# Side-chain swaps in a minibinder against ribosomal protein bL17

The target was bacterial large ribosomal subunit protein bL17: MRHRIAGRRLNKSAAHRNSMRRSLMKDVIQHERIQTTEAKARAVRGEIERIITIAKRGRLTGDAVRLVHARRLVISRIGDQALAKKVFDDIAPRYVNRAGGYTRMLKLEARRGDAAKQVLLELVEE

The starting design was a 67-residue minibinder: MEKMTKEEFLKMFEEILEDFKEEVEKTEEKAKEDPENLEKYEKRIEGFKEFMEETIEELYNAYIATQ

Predicted structure:
């Protein structure tokens, strides 16, 4: 059985990626429109739409146990109560009549030559 | 009709309290790393408390309705 001593160097790369992804997701929820790379937008888009779906379905089910479960999941995934409230009280109600596709990506021109492709990632208005 | 037992209610209530405790601990750790913004972290904890109180109220109302 081997024992790792990586604690001295710290295993930061996974923590950095998770922190960046969470921050990007929160930016989309807060500002509803961000500019980022296409790769980053694709990486967070699914989670954003899942969170909106959880909140929407929890609100629409009429079942308080499921609503409580949805509230716990959303706050746990976002980690910010103001943004969780925004999802439940403002964002999710916008999409009661929409089956999915709560975000869109709009491709922008490449910045300079071979620079990473940029997109606008935004919440659909209805 | 929802058929929530007393045991199910108490379990879910305890889970909500644990979620709140965990979020407070995480926020207080961030506050130690950023003491210039204590008011921000206090407001965050208060907002989380409000969110959890609303969640507990929904759970309690459902429990009472099913007796």

The site was a mostly helical face of the target, where hydrophobic V65, L67, V68, I75 and F88 lay among basic R71, R72 and K85. At one side, a target loop carrying G79 and D80 led into Q81. The binder laid two helices across this face.

All structures here were computed, and the effects on binding are estimates that have not been tested experimentally. Each mutant was made from, and compared with, the best design up to that point, which I call the reference.

## The two helices around target R72 and Q81

The first swap was E15Y in binder helix 1, where the glutamate had packed against target R72 and formed a salt bridge with it. The predicted verdict was greatly reduced binding. The mutant could not be placed on the target with confidence, so there were no new contacts to read. Tyrosine can stack on arginine but cannot balance its charge, which suggested that the charge mattered here.

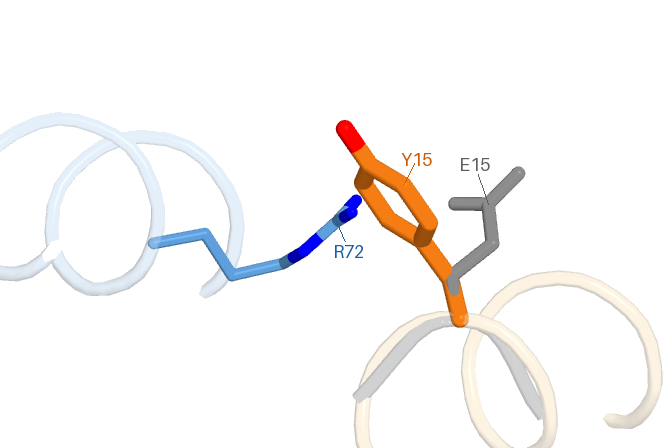
E15Y beside target R72, with the mutant laid onto the reference pose; in the close-ups the old side chain is gray, the new one orange and target residues blue. The close-ups each come from a single predicted structure, whose polar contacts are dashed; the discussion ignores those that don't recur across predictions.

F48A, in binder helix 2, replaced a ring that had rested on target I75 and Q81. Predicted affinity went up sharply, and this mutant became the reference. A48 still touched target Q81, while binder D19 gained a backbone hydrogen bond to that glutamine and binder E23 came against target D80, despite their like charges. The ring had probably been too bulky for the gap, and removing it may have let helix 1 settle closer.

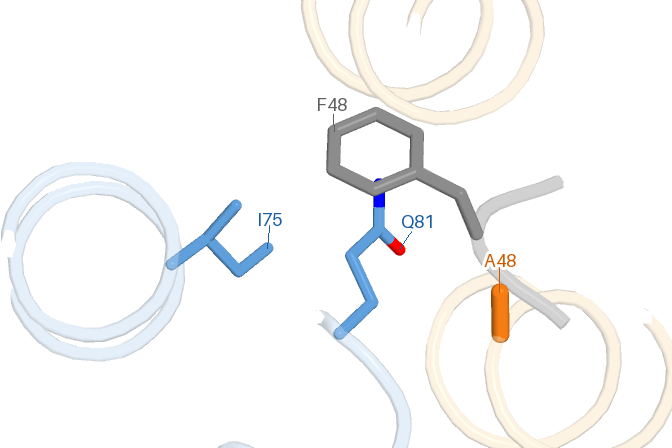
F48A with target I75 and Q81.

L59T changed a helix 2 leucine that lay against target V68. Set against the reference, the mutant lost by a wide margin in predicted binding. No reliable bound arrangement emerged. Threonine is shorter, more polar and less comfortable in a helix, so it likely made a poor cover for the valine.

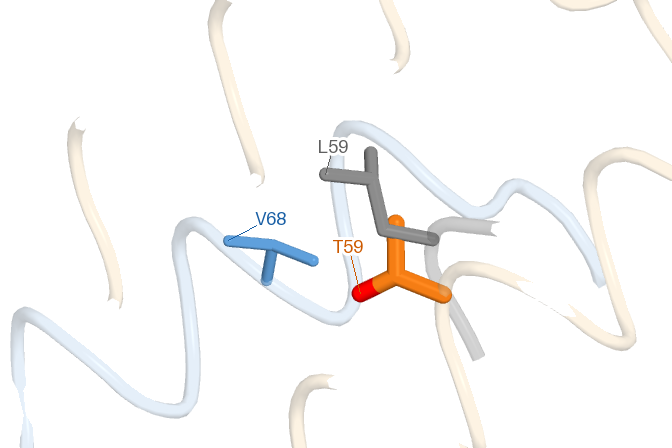
L59T with target V68.

## Along binder helix 1

D19Y replaced an aspartate that had a salt bridge to target R72 and a backbone hydrogen bond to target Q81. With this swap, the modeled complex seemed far more loosely bound, and its geometry became uncertain. As at binder position 15, trading an acid for a ring probably deprived the target arginine of a useful partner, although the added bulk could also have hurt.

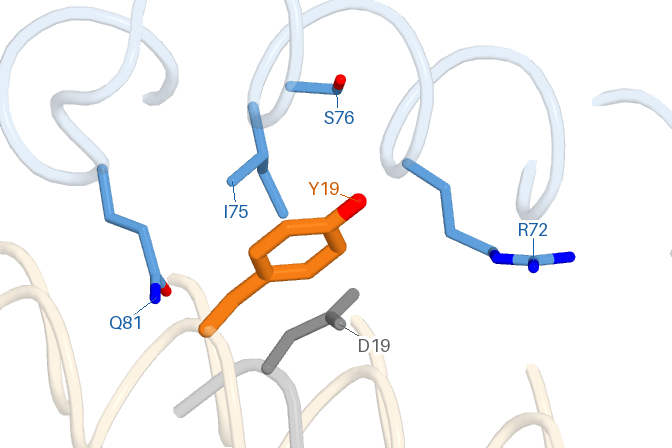
D19Y among target R72, I75, S76 and Q81.

E23S shortened a glutamate that touched target D80 and Q81 and hydrogen-bonded to the Q81 backbone, at the price of putting two acids close together. The computed verdict was reduced binding. Serine removed that repulsion and made a hydrogen bond to target Q81, which binder F51 now touched too. However, binder D19 lost its backbone bond to target Q81, and binder R44 lost its bond to the backbone of target G79. Those losses apparently outweighed the relief.

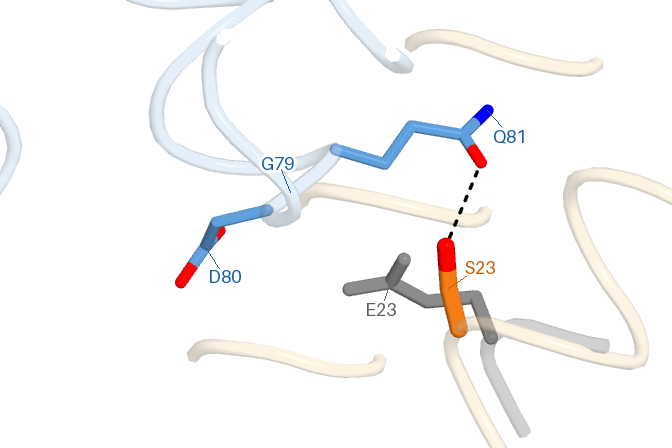
E23S with target G79, D80 and Q81.

F20L altered a binder phenylalanine that only grazed target Q81. Predicted affinity dropped steeply, and the mutant had no dependable position on the target. So slight a contact did not explain the result. The ring may instead have helped hold the binder's own helices together.

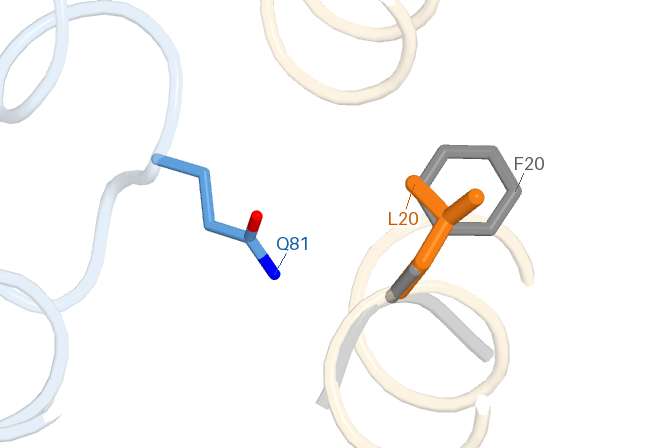
F20L near target Q81.

E23V returned to the binder glutamate lying against target D80 and Q81. In the predicted comparison, the reference held a large advantage. The model gave no trustworthy complex for the mutant. Valine's side chain cannot hydrogen-bond to the target backbone, and its branching suits helices poorly, so either property might have contributed.

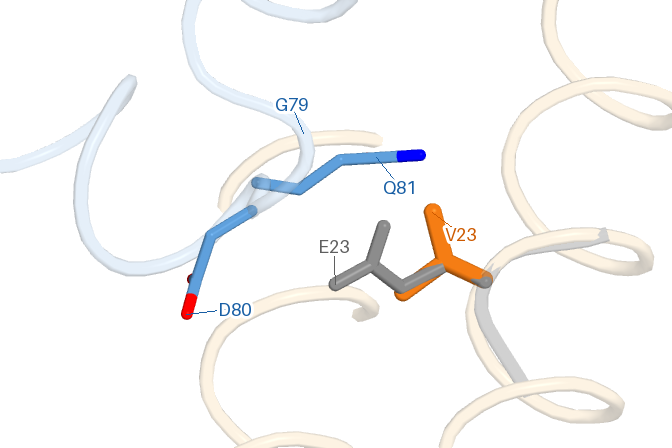
E23V laid onto the reference pose, with target G79, D80 and Q81.

## Along binder helix 2

E54R reversed the charge of a glutamate that formed salt bridges with target R71 and K85 while sitting near the like-charged target D89. The resulting complex was predicted to be much more loosely bound. R54 now faced the positive charge of target R71. Binder E50 picked up a salt bridge to target K85, and binder E58 another to target R71, but these seemingly could not replace an acid placed between the two bases.

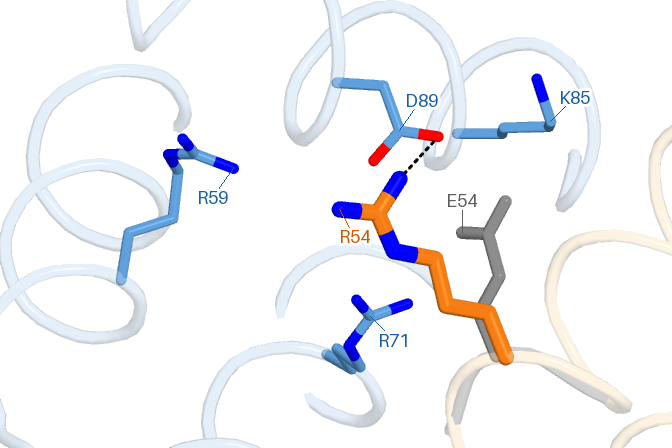
E54R among target R59, R71, K85 and D89.

L59M exchanged the leucine on target V68 for another hydrophobic residue. The verdict from the model was weaker binding. Methionine still lay against the same valine, so the contacts did not account for the difference. Taken with L59T, the result suggested that hydrophobicity helped here and that leucine's compact shape fitted better than a flexible chain.

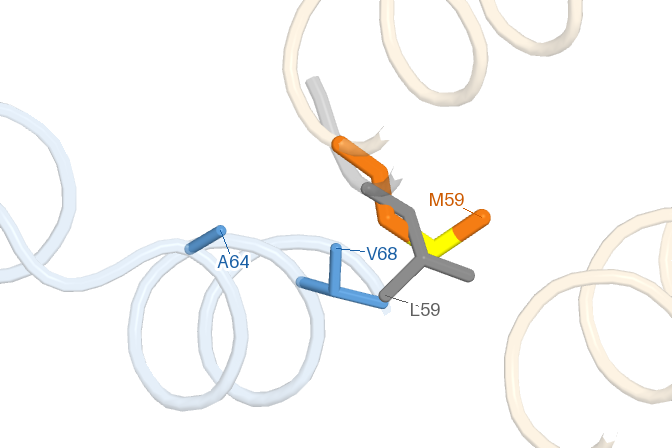
L59M with target A64 and V68.

F51W enlarged the binder ring nestled among target R71, I75, A84, K85 and F88. Predicted affinity fell a long way. Tryptophan kept those neighbors, reached target Q81 and hydrogen-bonded to the backbone of target R71. Meanwhile, binder D19 lost its backbone bond to target Q81 and binder E23 left target D80, reversing changes that had come with F48A. The larger ring probably propped helix 1 away, which would explain how a residue could gain contacts while the design suffered.

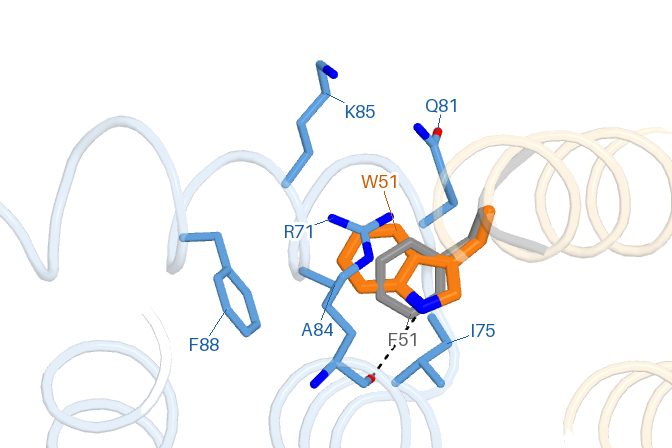
F51W with target R71, I75, Q81, A84, K85 and F88, with the reference binder laid onto the mutant's pose.

R44G removed a binder arginine that lay against target D80 in a salt bridge, hydrogen-bonded to the backbone of target G79 and sat near positively charged target K26. Mutant versus reference was roughly a tie in predicted binding, so the arginine stayed. Glycine merely brushed target A82. Perhaps the lost attraction and lost repulsion offset each other, or perhaps these peripheral contacts were worth little.

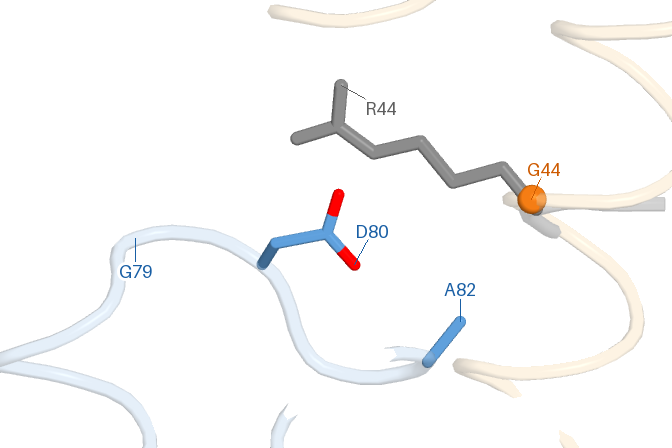
R44G with target G79, D80 and A82.

T55Y replaced a threonine that touched target V68 and R71 and hydrogen-bonded to the latter. With tyrosine there, the modeled complex looked less tightly bound. Y55 lay on target R71 and R72, without the hydrogen bond or the valine contact. Binder E50 and E58 gained salt bridges, but helix 1 gave ground: M12 left target V65, E15 stopped packing against target R72, and D19 lost its salt bridge to that arginine. The ring likely intruded where helix 1 met the target.

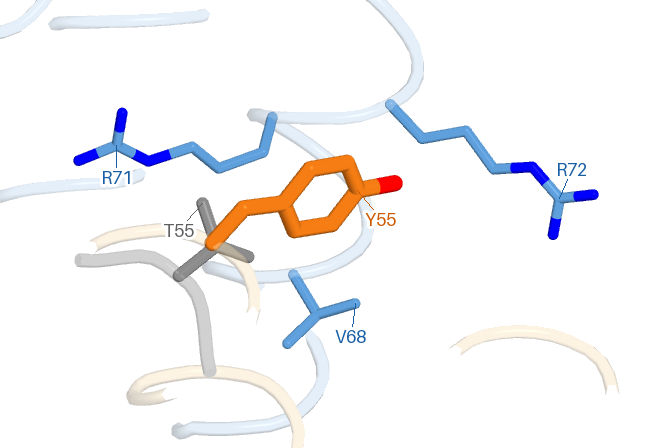
T55Y with target V68, R71 and R72.

## From target R72 to the pocket beside Q81

E15P put proline in place of the binder glutamate paired with target R72. The predicted verdict was a large loss of binding. No convincing placement was found for the mutant. Like tyrosine, proline gave up the negative charge, and because it lacks a backbone NH it may also have distorted helix 1.

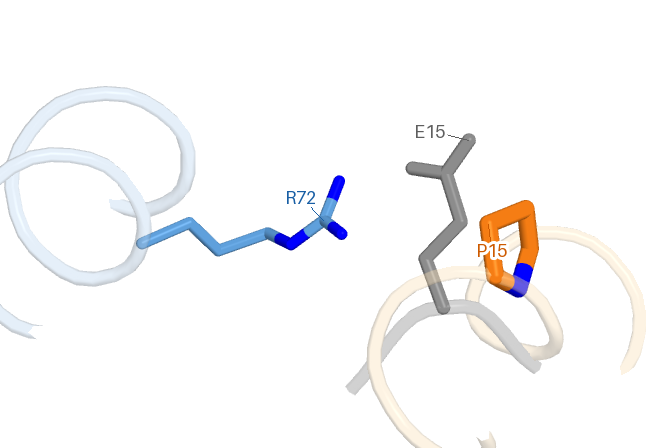
E15P laid onto the reference pose, beside target R72.

E23W swapped the binder glutamate that bonded to the backbone of target Q81, next to target D80, for tryptophan. Predicted affinity went down sharply. W23 touched both residues and hydrogen-bonded to the backbone of target G79, and binder M12 reached target H69. Binder R44, however, lost its own bond to target G79 and its packing on target D80, and binder E50 came off target K85. The indole seemed to displace existing interactions while giving up a useful carboxylate.

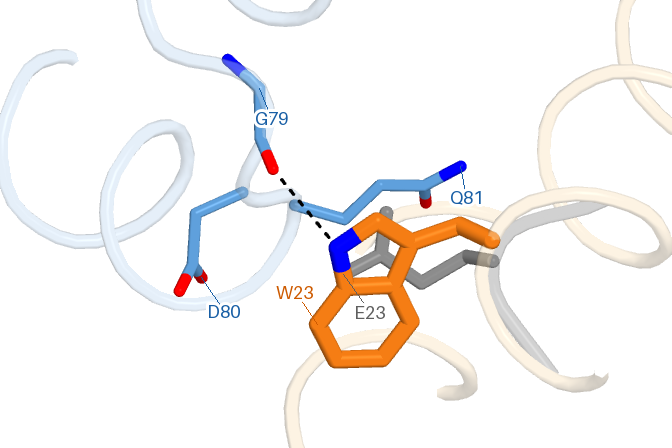
E23W with target G79, D80 and Q81.

F51L put a smaller side chain into the pocket where phenylalanine had met target R71, I75, A84, K85 and F88. On computed binding, the reference came out far ahead. Leucine reached only target I75, Q81 and K85. Target R71 traded its salt bridge with binder E54 for one with binder E58, which left target L67. Since tryptophan had also fared badly, the pocket appeared closely matched to phenylalanine.

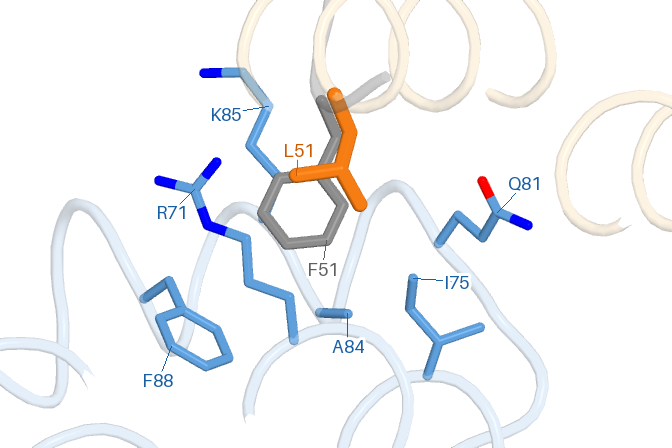
F51L among target R71, I75, Q81, A84, K85 and F88.

A48K put a long, charged side chain where the binder alanine touched target Q81. With it, the complex was predicted to be far looser, and the binding geometry could not be settled. Lysine might in principle have paired with nearby target D80, but this result and F48A together suggested that there was room here only for something small.

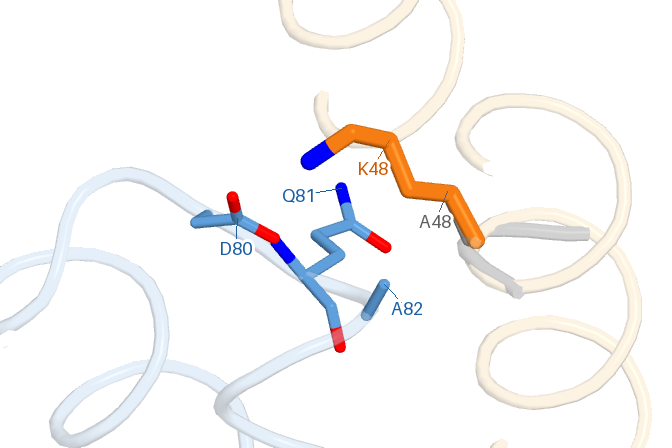
A48K laid onto the reference pose, with target D80, Q81 and A82.

## The edges at target A64 and D80

A62H changed an alanine near the end of binder helix 2 that scarcely reached target A64. The predicted verdict was improved binding, and the swap joined F48A in the reference. Histidine packed against target A64, probably because its ring spanned a gap that a methyl group could not.

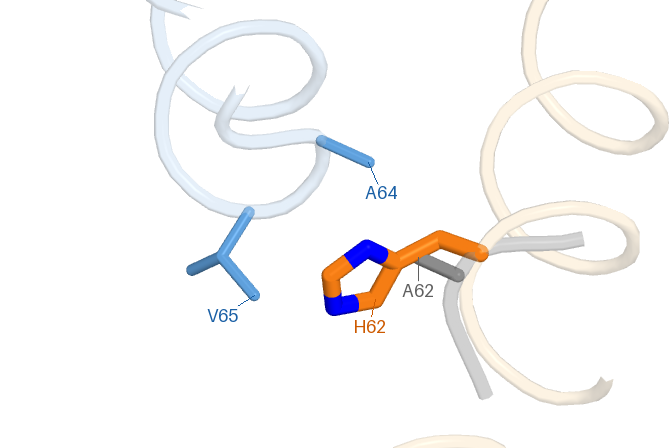
A62H with target A64 and V65.

E23D took one methylene out of the binder glutamate that touched target D80 and Q81 and bonded to the Q81 backbone. Predicted affinity rose, and this swap was kept as well. Aspartate retained the hydrogen bond and packing with target Q81 and no longer pressed on target D80, although the charges remained close. Binder F51 gained contact with target Q81, while binder D19 lost its backbone bond there, so that bond was evidently dispensable. Given the serine, valine and tryptophan results, the position seemed to prefer a carboxylate, with the shorter one fitting more easily.

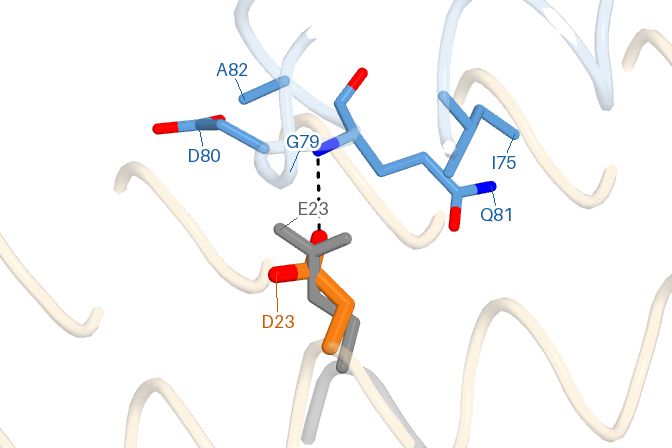
E23D among target I75, G79, D80, Q81 and A82.

## The whole interface

The best design of the series was E23D/F48A/A62H, which had a confidently modeled interface and ranked far above the start in predicted binding: MEKMTKEEFLKMFEEILEDFKEDVEKTEEKAKEDPENLEKYEKRIEGAKEFMEETIEELYNHYIATQ

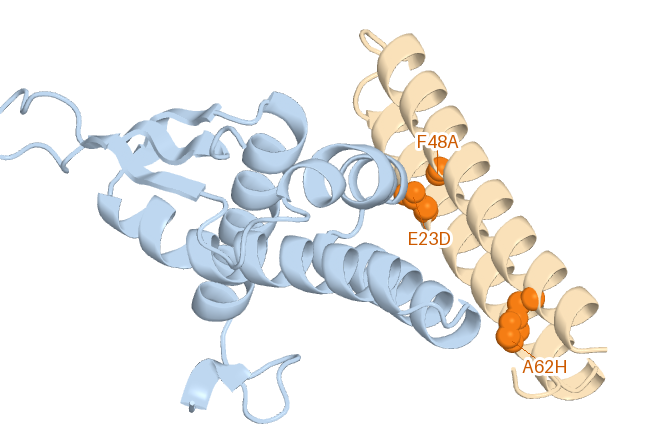
The final complex, with the target pale blue, the binder pale orange and the side chains changed by E23D/F48A/A62H as orange spheres.

The predictions favored a closely fitted hydrophobic center, with binder F51 in the pocket by target I75 and F88, and binder L59 and a compact T55 over target V68. Binder M12 and I16 also covered that valine but were never varied. Around this center they favored acids, with binder E15 and D19 facing target R72 and binder E54 between target R71 and K85.

Near target Q81, the preferred binder residues were a small alanine at 48 and a short acid at 23. At the opposite edge, histidine at 62 reached target A64, while binder position 44 tolerated losing its side chain. The changes to avoid in the binder, by these predictions, were removing or reversing those acids, adding bulk at 23, 48 or 55, resizing F51, and replacing L59 or F20, even though F20 hardly met the target.